# Shaping a minibinder for a CARDB domain-containing protein

A tyrosine, with a flat ring to pack against and a hydroxyl that can hydrogen bond, sits on one strand of the target, a CARDB domain-containing protein from a marine sediment metagenome. The sequence used here may be a single domain of that protein.

Target sequence: MRPQIEMKGIRWLESEDPTFEAGEVRTAIAQMTNPTAKAFSYTAELYLDVTKVATSGPIAFSLAPGETKPISFPVTMPAFEGTFPVYLDAFVGVELVGAFQATEDVTLVVTPAIIIGPITWE

Starting design, a 90-residue minibinder: MARYLVRVTDEDGDETEQVVAADEVSPSGGKIMVMGPVLVRFDDDEPPVRVFFRIVVDADDPSGVTARNQFEDKGEVRHYDVTQIERLDQ

The tyrosine is target Y87, and the site around it mixes aromatic, aliphatic and polar side chains. Each round alters the best design so far and is compared with it. Every structure and binding outcome described here is computed rather than measured.

## Round 1: E72D

E72D is predicted to weaken binding and is dropped. It shortens an acidic side chain on binder strand 5 while keeping the charge. Neither this variant nor the start can be placed reliably on the target, so contacts offer no explanation.

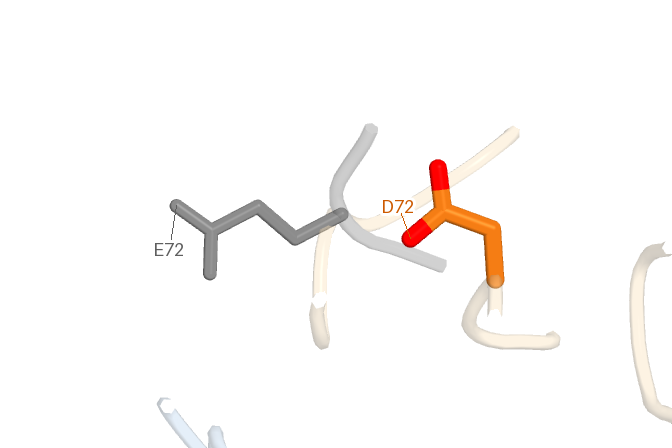
E72D, with the old binder laid onto the new pose, the old side chain gray and the new one orange; target residues, blue in close-ups, are too distant to draw. These views use one predicted model apiece and draw its polar contacts as dashes; the discussion ignores those that don't recur across predictions.

## Round 2: E72K

Reversing the same charge with E72K is also expected to hurt. Again there is no dependable pose to interpret, and the start remains the best design so far.

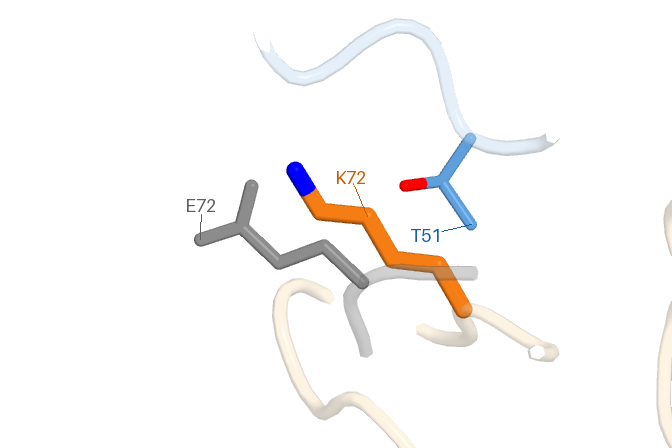
E72K near target T51, with the old binder laid onto the new pose.

## Round 3: D73Y

D73Y is predicted to strengthen binding and is carried forward. With an aromatic residue replacing this strand 5 aspartate, the binder takes up a credible pose. The tyrosine only grazes target T103, so the benefit may be indirect: tyrosine suits a β-strand better than aspartate does.

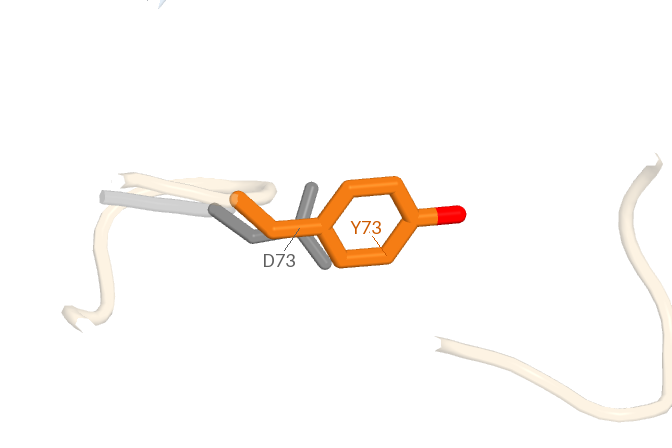
D73Y, with no target residue close enough to draw.

## Round 4: V51Y

V51Y, on binder strand 4, is expected to hurt, so valine stays. Both side chains merely brush target Q101. Elsewhere, binder Q70 gains a hydrogen bond to the backbone of target I5, but binder F71 stops packing against target Q101 and T103. The bulky ring may nudge strand 5 out of place.

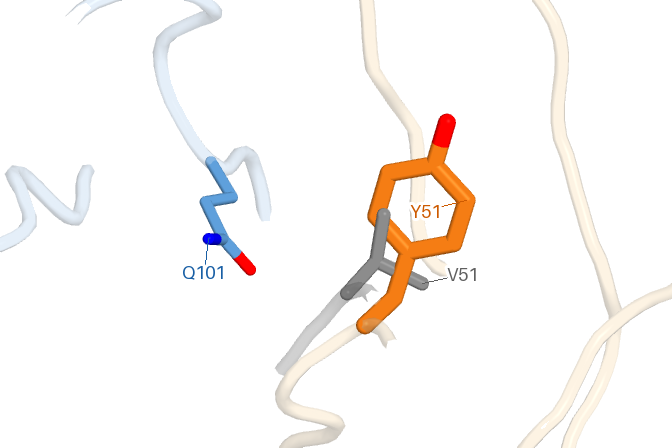
V51Y beside target Q101.

## Round 5: E72M

E72M is predicted to weaken binding and is set aside. The backbone hydrogen bond to target T103 survives, but the side chain leaves target F100 for G9, while binder R54 gains a hydrogen bond to the backbone of target L88. Glycine offers little packing surface, although these shifts do not clearly explain the loss.

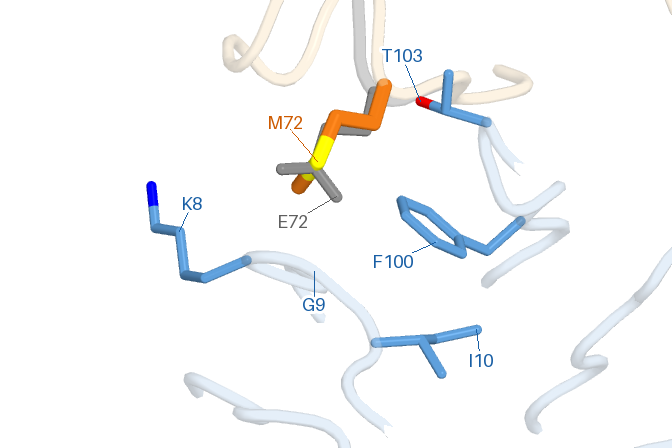
E72M among target K8, G9, I10, F100 and T103.

## Round 6: N69F

N69F is expected to hurt and is not kept. The asparagine, on binder strand 5, makes only glancing contact with target A99, yet with phenylalanine the pose becomes uncertain. There may be too little room here for a ring.

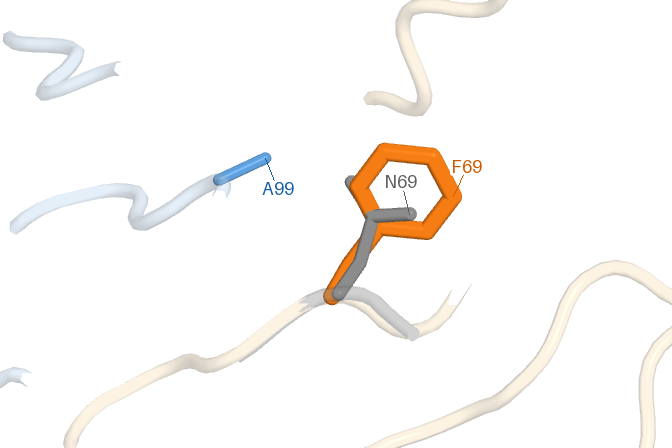
N69F beside target A99.

## Round 7: Q70S

Q70S is predicted to strengthen binding and joins Y73 in the best design so far. Before and after, this strand 5 position forms backbone hydrogen bonds with the backbone of target A99 and Q101, as paired β-strands do. Glutamine also rests against target F100, whereas serine instead adds a hydrogen bond to the A99 backbone. A compact polar side chain plausibly fits better where the main chains meet.

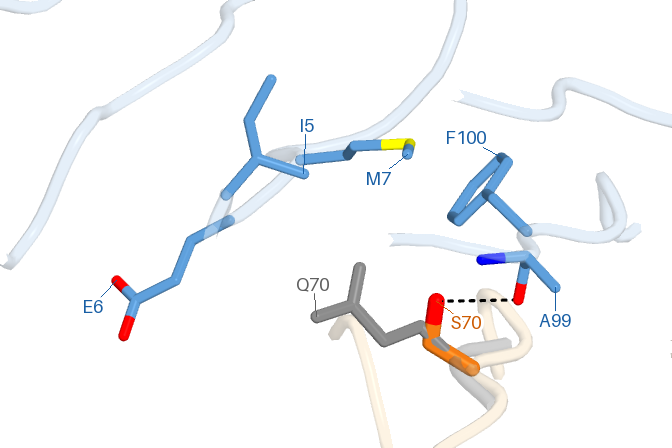
Q70S with target I5, E6, M7, A99 and F100.

## Round 8: D23K+F52R+V56F

Together, D23K+F52R+V56F are predicted to weaken binding greatly, and none is retained. Beforehand, binder D23 skims target V50, binder F52 lies against target V50 and Y87, and binder V56 meets target L96. Afterwards no reliable pose remains. Placing a charge on a largely hydrophobic patch or crowding L96 could be responsible, but the changes cannot be judged separately.

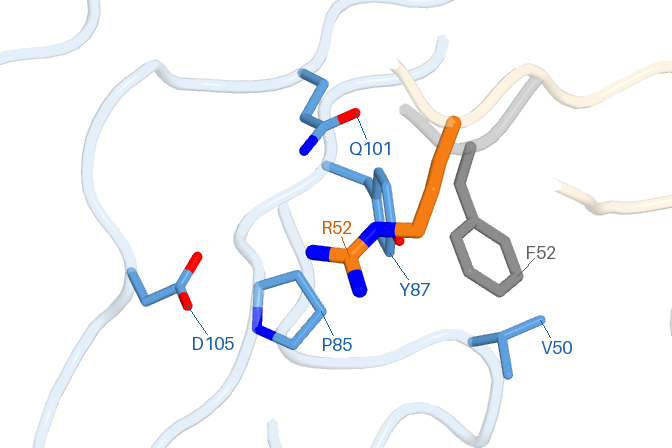
F52R with target V50, P85, Y87, Q101 and D105.

## Round 9: N69F

N69F, now tried on the design carrying S70, is expected to hurt badly and is discarded. The light contact with target A99 again gives way to an uncertain pose. The same change can thus carry a different penalty in a different background.

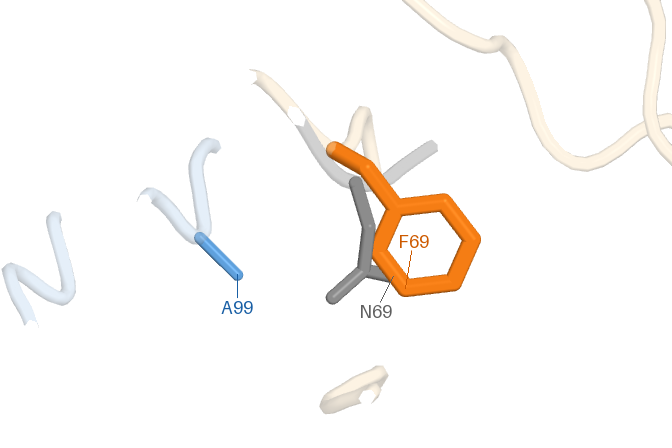
N69F next to target A99.

## Round 10: M33Y

On binder strand 3, M33Y is predicted to weaken binding, so methionine stays. Methionine leans on target F91, while tyrosine contacts target L96 instead, and binder R68 gains backbone pairing with target A99. A flexible side chain may follow the F91 ring better than a rigid one can.

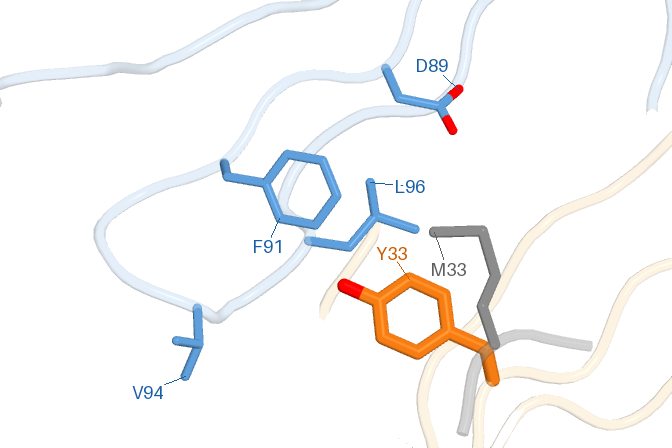
M33Y with target D89, F91, V94 and L96.

## Round 11: M35E

M35E is expected to hurt severely and is rejected. This strand 3 methionine nestles against target Y47, V50 and Y87, and with glutamate the binder has no settled placement. The likely cause is the cost of stripping water from a carboxylate to bury it against an uncharged patch.

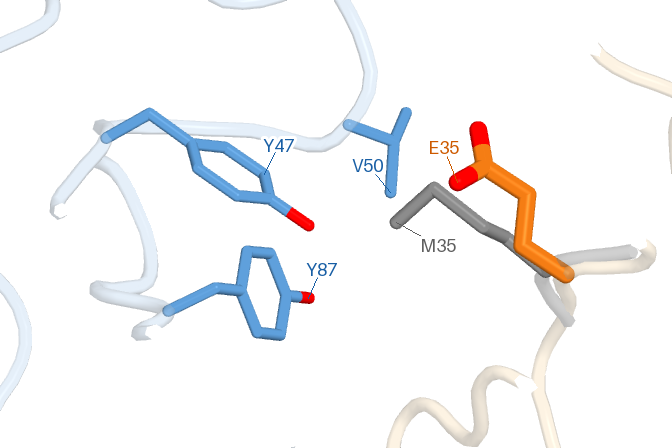
M35E with target Y47, V50 and Y87.

## Round 12: F71Q+E72A+V77L

F71Q+E72A+V77L is predicted to weaken binding sharply and is dropped. In the best design so far, binder F71 covers target Q101, A102 and T103, binder E72 contacts target F100, and binder V77, on strand 6, meets target K8 and F100. The variant cannot be placed with confidence. Disturbing so much packing at once may explain this, though no single change can be blamed.

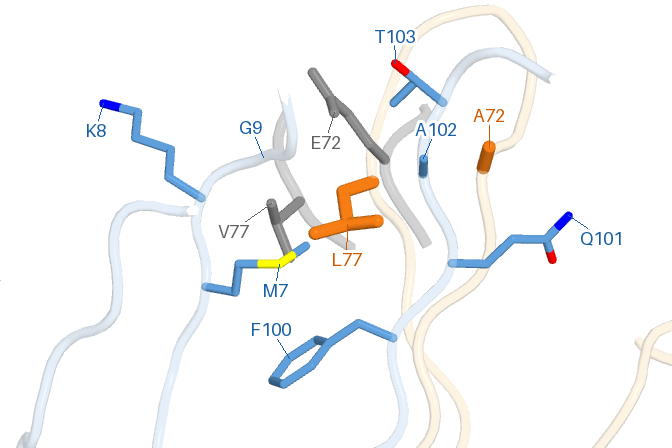
E72A and V77L with target residues including K8, F100, Q101 and T103.

## Round 13: F52T

F52T is expected to help and is carried forward. At this strand 4 position, threonine gives up the ring's contact with target V50 but keeps the packing against target Y87 and the backbone hydrogen bond to target Q101. It also hydrogen bonds to Y87. Threonine appears to suit both the polar and nonpolar character of that tyrosine, and its β-branched shape favors a strand.

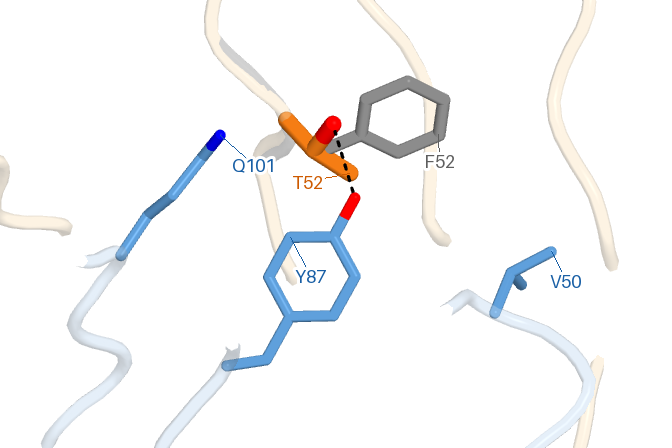
F52T with target V50, Y87 and Q101.

## Round 14: M33H+T52L+E72S

The combination M33H+T52L+E72S is predicted to weaken binding greatly and is not adopted. The original binder residues contact target F91, Y87 and F100, respectively, and the variant has no trustworthy pose. Leucine cannot make threonine's side-chain hydrogen bond, and histidine is more polar than methionine, but the share of each change is unknown.

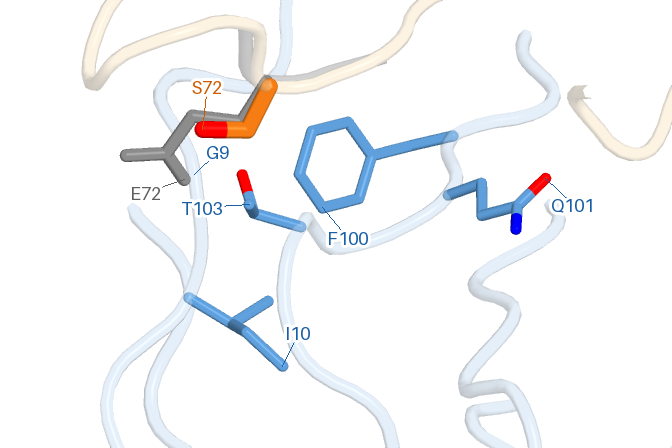
E72S with target G9, I10, F100, Q101 and T103, the variant laid onto the earlier design's pose.

## Round 15: N69D

N69D is expected to hurt considerably, so asparagine remains. Aspartate sits more snugly against target A99, and binder S70 picks up a hydrogen bond to that residue's backbone, while binder M35 loses target Y47. These contacts hardly explain so large a penalty. The new charge may be unwelcome near the paired strands.

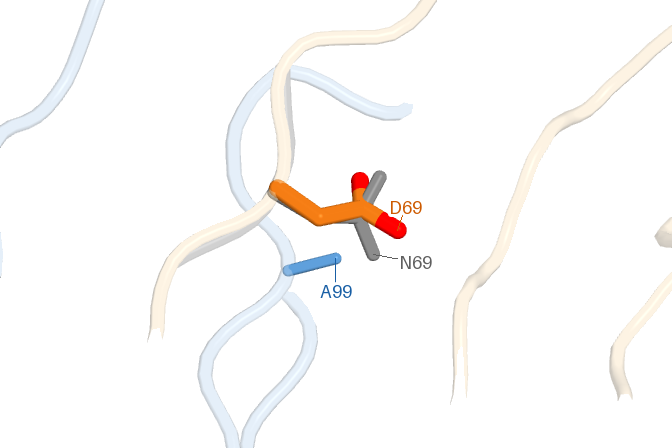
N69D beside target A99.

## Round 16: P27Q+F71M+E72K

P27Q+F71M+E72K is predicted to strengthen binding, and all three changes are kept. On binder strand 2, proline has no steady target contact, whereas glutamine just reaches target F91. Binder M71 holds target Q101 and T103 but not A102. Binder K72 keeps the backbone hydrogen bond to T103, losing the packing with target F100 and backbone pairing with Q101. Binder M35 and V77 also lose touch with target Y47 and F100, respectively.

These contacts, mostly losses, do not explain the gain. Removing a proline may improve strand 2, but that change is never tested alone. Nor can E72K take the credit, since it is expected to hurt when made alone in the starting design.

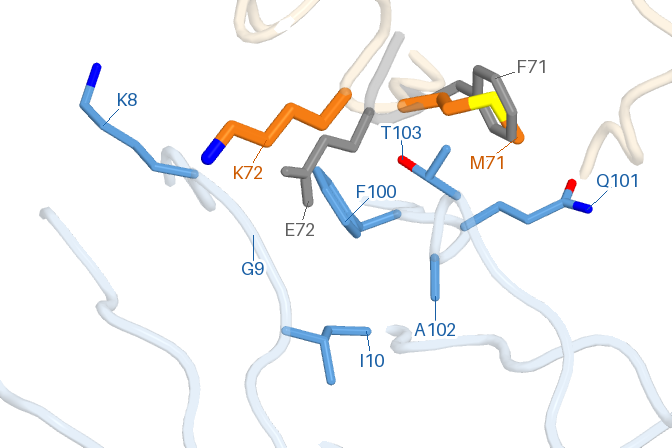
E72K and F71M with target residues including F100, Q101, A102 and T103.

## Round 17: V51N

V51N is predicted to weaken binding markedly and is discarded. Asparagine turns a faint contact with target Q101 into a hydrogen bond. However, binder M33 loses target F91, binder M71 loses Q101, and binder K72 loses its backbone bond to target T103. As with V51Y, the losses appear elsewhere, suggesting that valine helps position the surrounding strands.

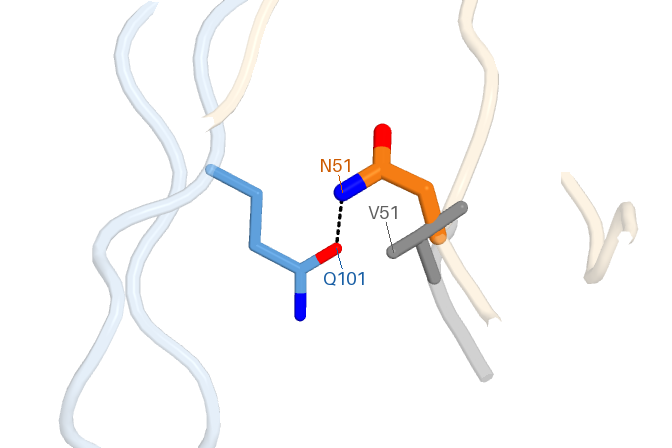
V51N beside target Q101.

## Round 18: V25D+S70P+M71V

V25D+S70P+M71V is expected to hurt badly and is rejected. Binder V25 lies at the fringe of target V50, binder S70 pairs with target A99 and Q101, and binder M71 rests on target Q101 and T103. After the changes, the pose is unresolved. Proline lacks the backbone NH used in strand pairing, making it a reasonable suspect, although the other changes may contribute.

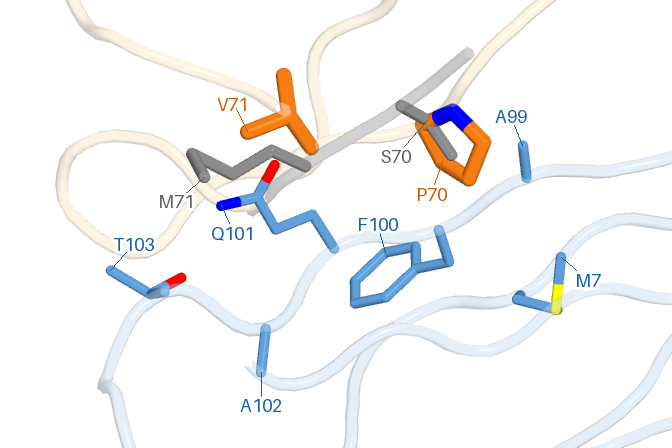
S70P and M71V with target M7 and A99 through T103, the variant laid onto the earlier design's pose.

## Round 19: T52S

T52S is predicted to weaken binding greatly, so threonine stays. Threonine both packs against and hydrogen bonds to target Y87, while the serine variant has no dependable pose. Serine keeps the hydroxyl and lacks only a methyl group. Since phenylalanine also supports a pose here, nonpolar contact or strand preference probably matters more than the hydroxyl alone.

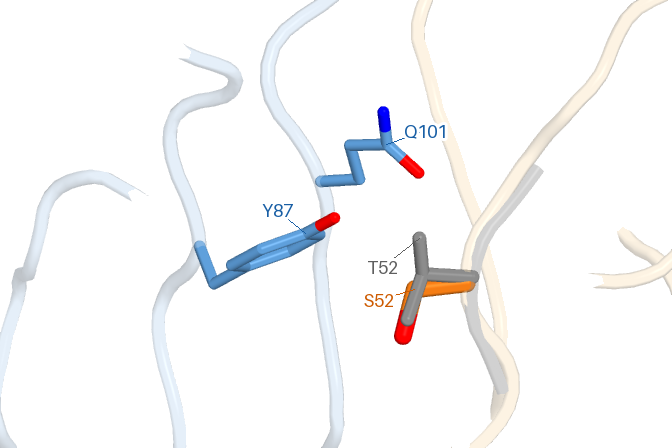
T52S with target Y87 and Q101.

## The final design

The best design overall comes from round 16: MARYLVRVTDEDGDETEQVVAADEVSQSGGKIMVMGPVLVRFDDDEPPVRVTFRIVVDADDPSGVTARNSMKYKGEVRHYDVTQIERLDQ

It carries P27Q+F52T+Q70S+F71M+E72K+D73Y. It is predicted to bind far more strongly than the start, and its interface is modelled with confidence.

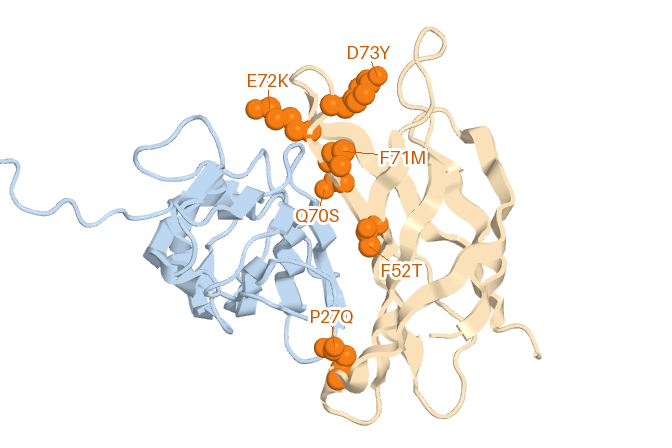
The whole final complex, with the target pale blue, the binder pale orange and the side chains that differ from the start as orange spheres.

## What this target wants from a binder

The predictions favor a binder strand that pairs with the target backbone at A99 and Q101. Binder position 70 supplies that pairing and does best with a small serine. Beside it, binder M71 packs against target Q101 and T103, and the backbone of binder K72 bonds to T103, although the best side chain at 72 remains unsettled. Tyrosine is preferred to aspartate at binder position 73.

Around target Y87, the models favor uncharged side chains with nonpolar surface: methionine at binder position 35, which also contacts target V50, and threonine at 52, which adds a hydrogen bond. Target F91 is met by flexible binder M33 and compact binder V56, the latter also reaching target L96. Binder R54 lies against target Y87 and A99, forms a salt bridge with target D89 and bonds to the backbone of target F100, though no round tests an alternative. Binder D23, K31 and V77 complete the interface at target V50, V94 and K8, respectively.

The predictions argue against glutamate at binder position 35, serine at 52, tyrosine at 33 and, less certainly, proline in the pairing strand. They also favor keeping binder V51 and N69: both make little contact with the target, yet the bulkier or more polar replacements tried there are all expected to weaken binding.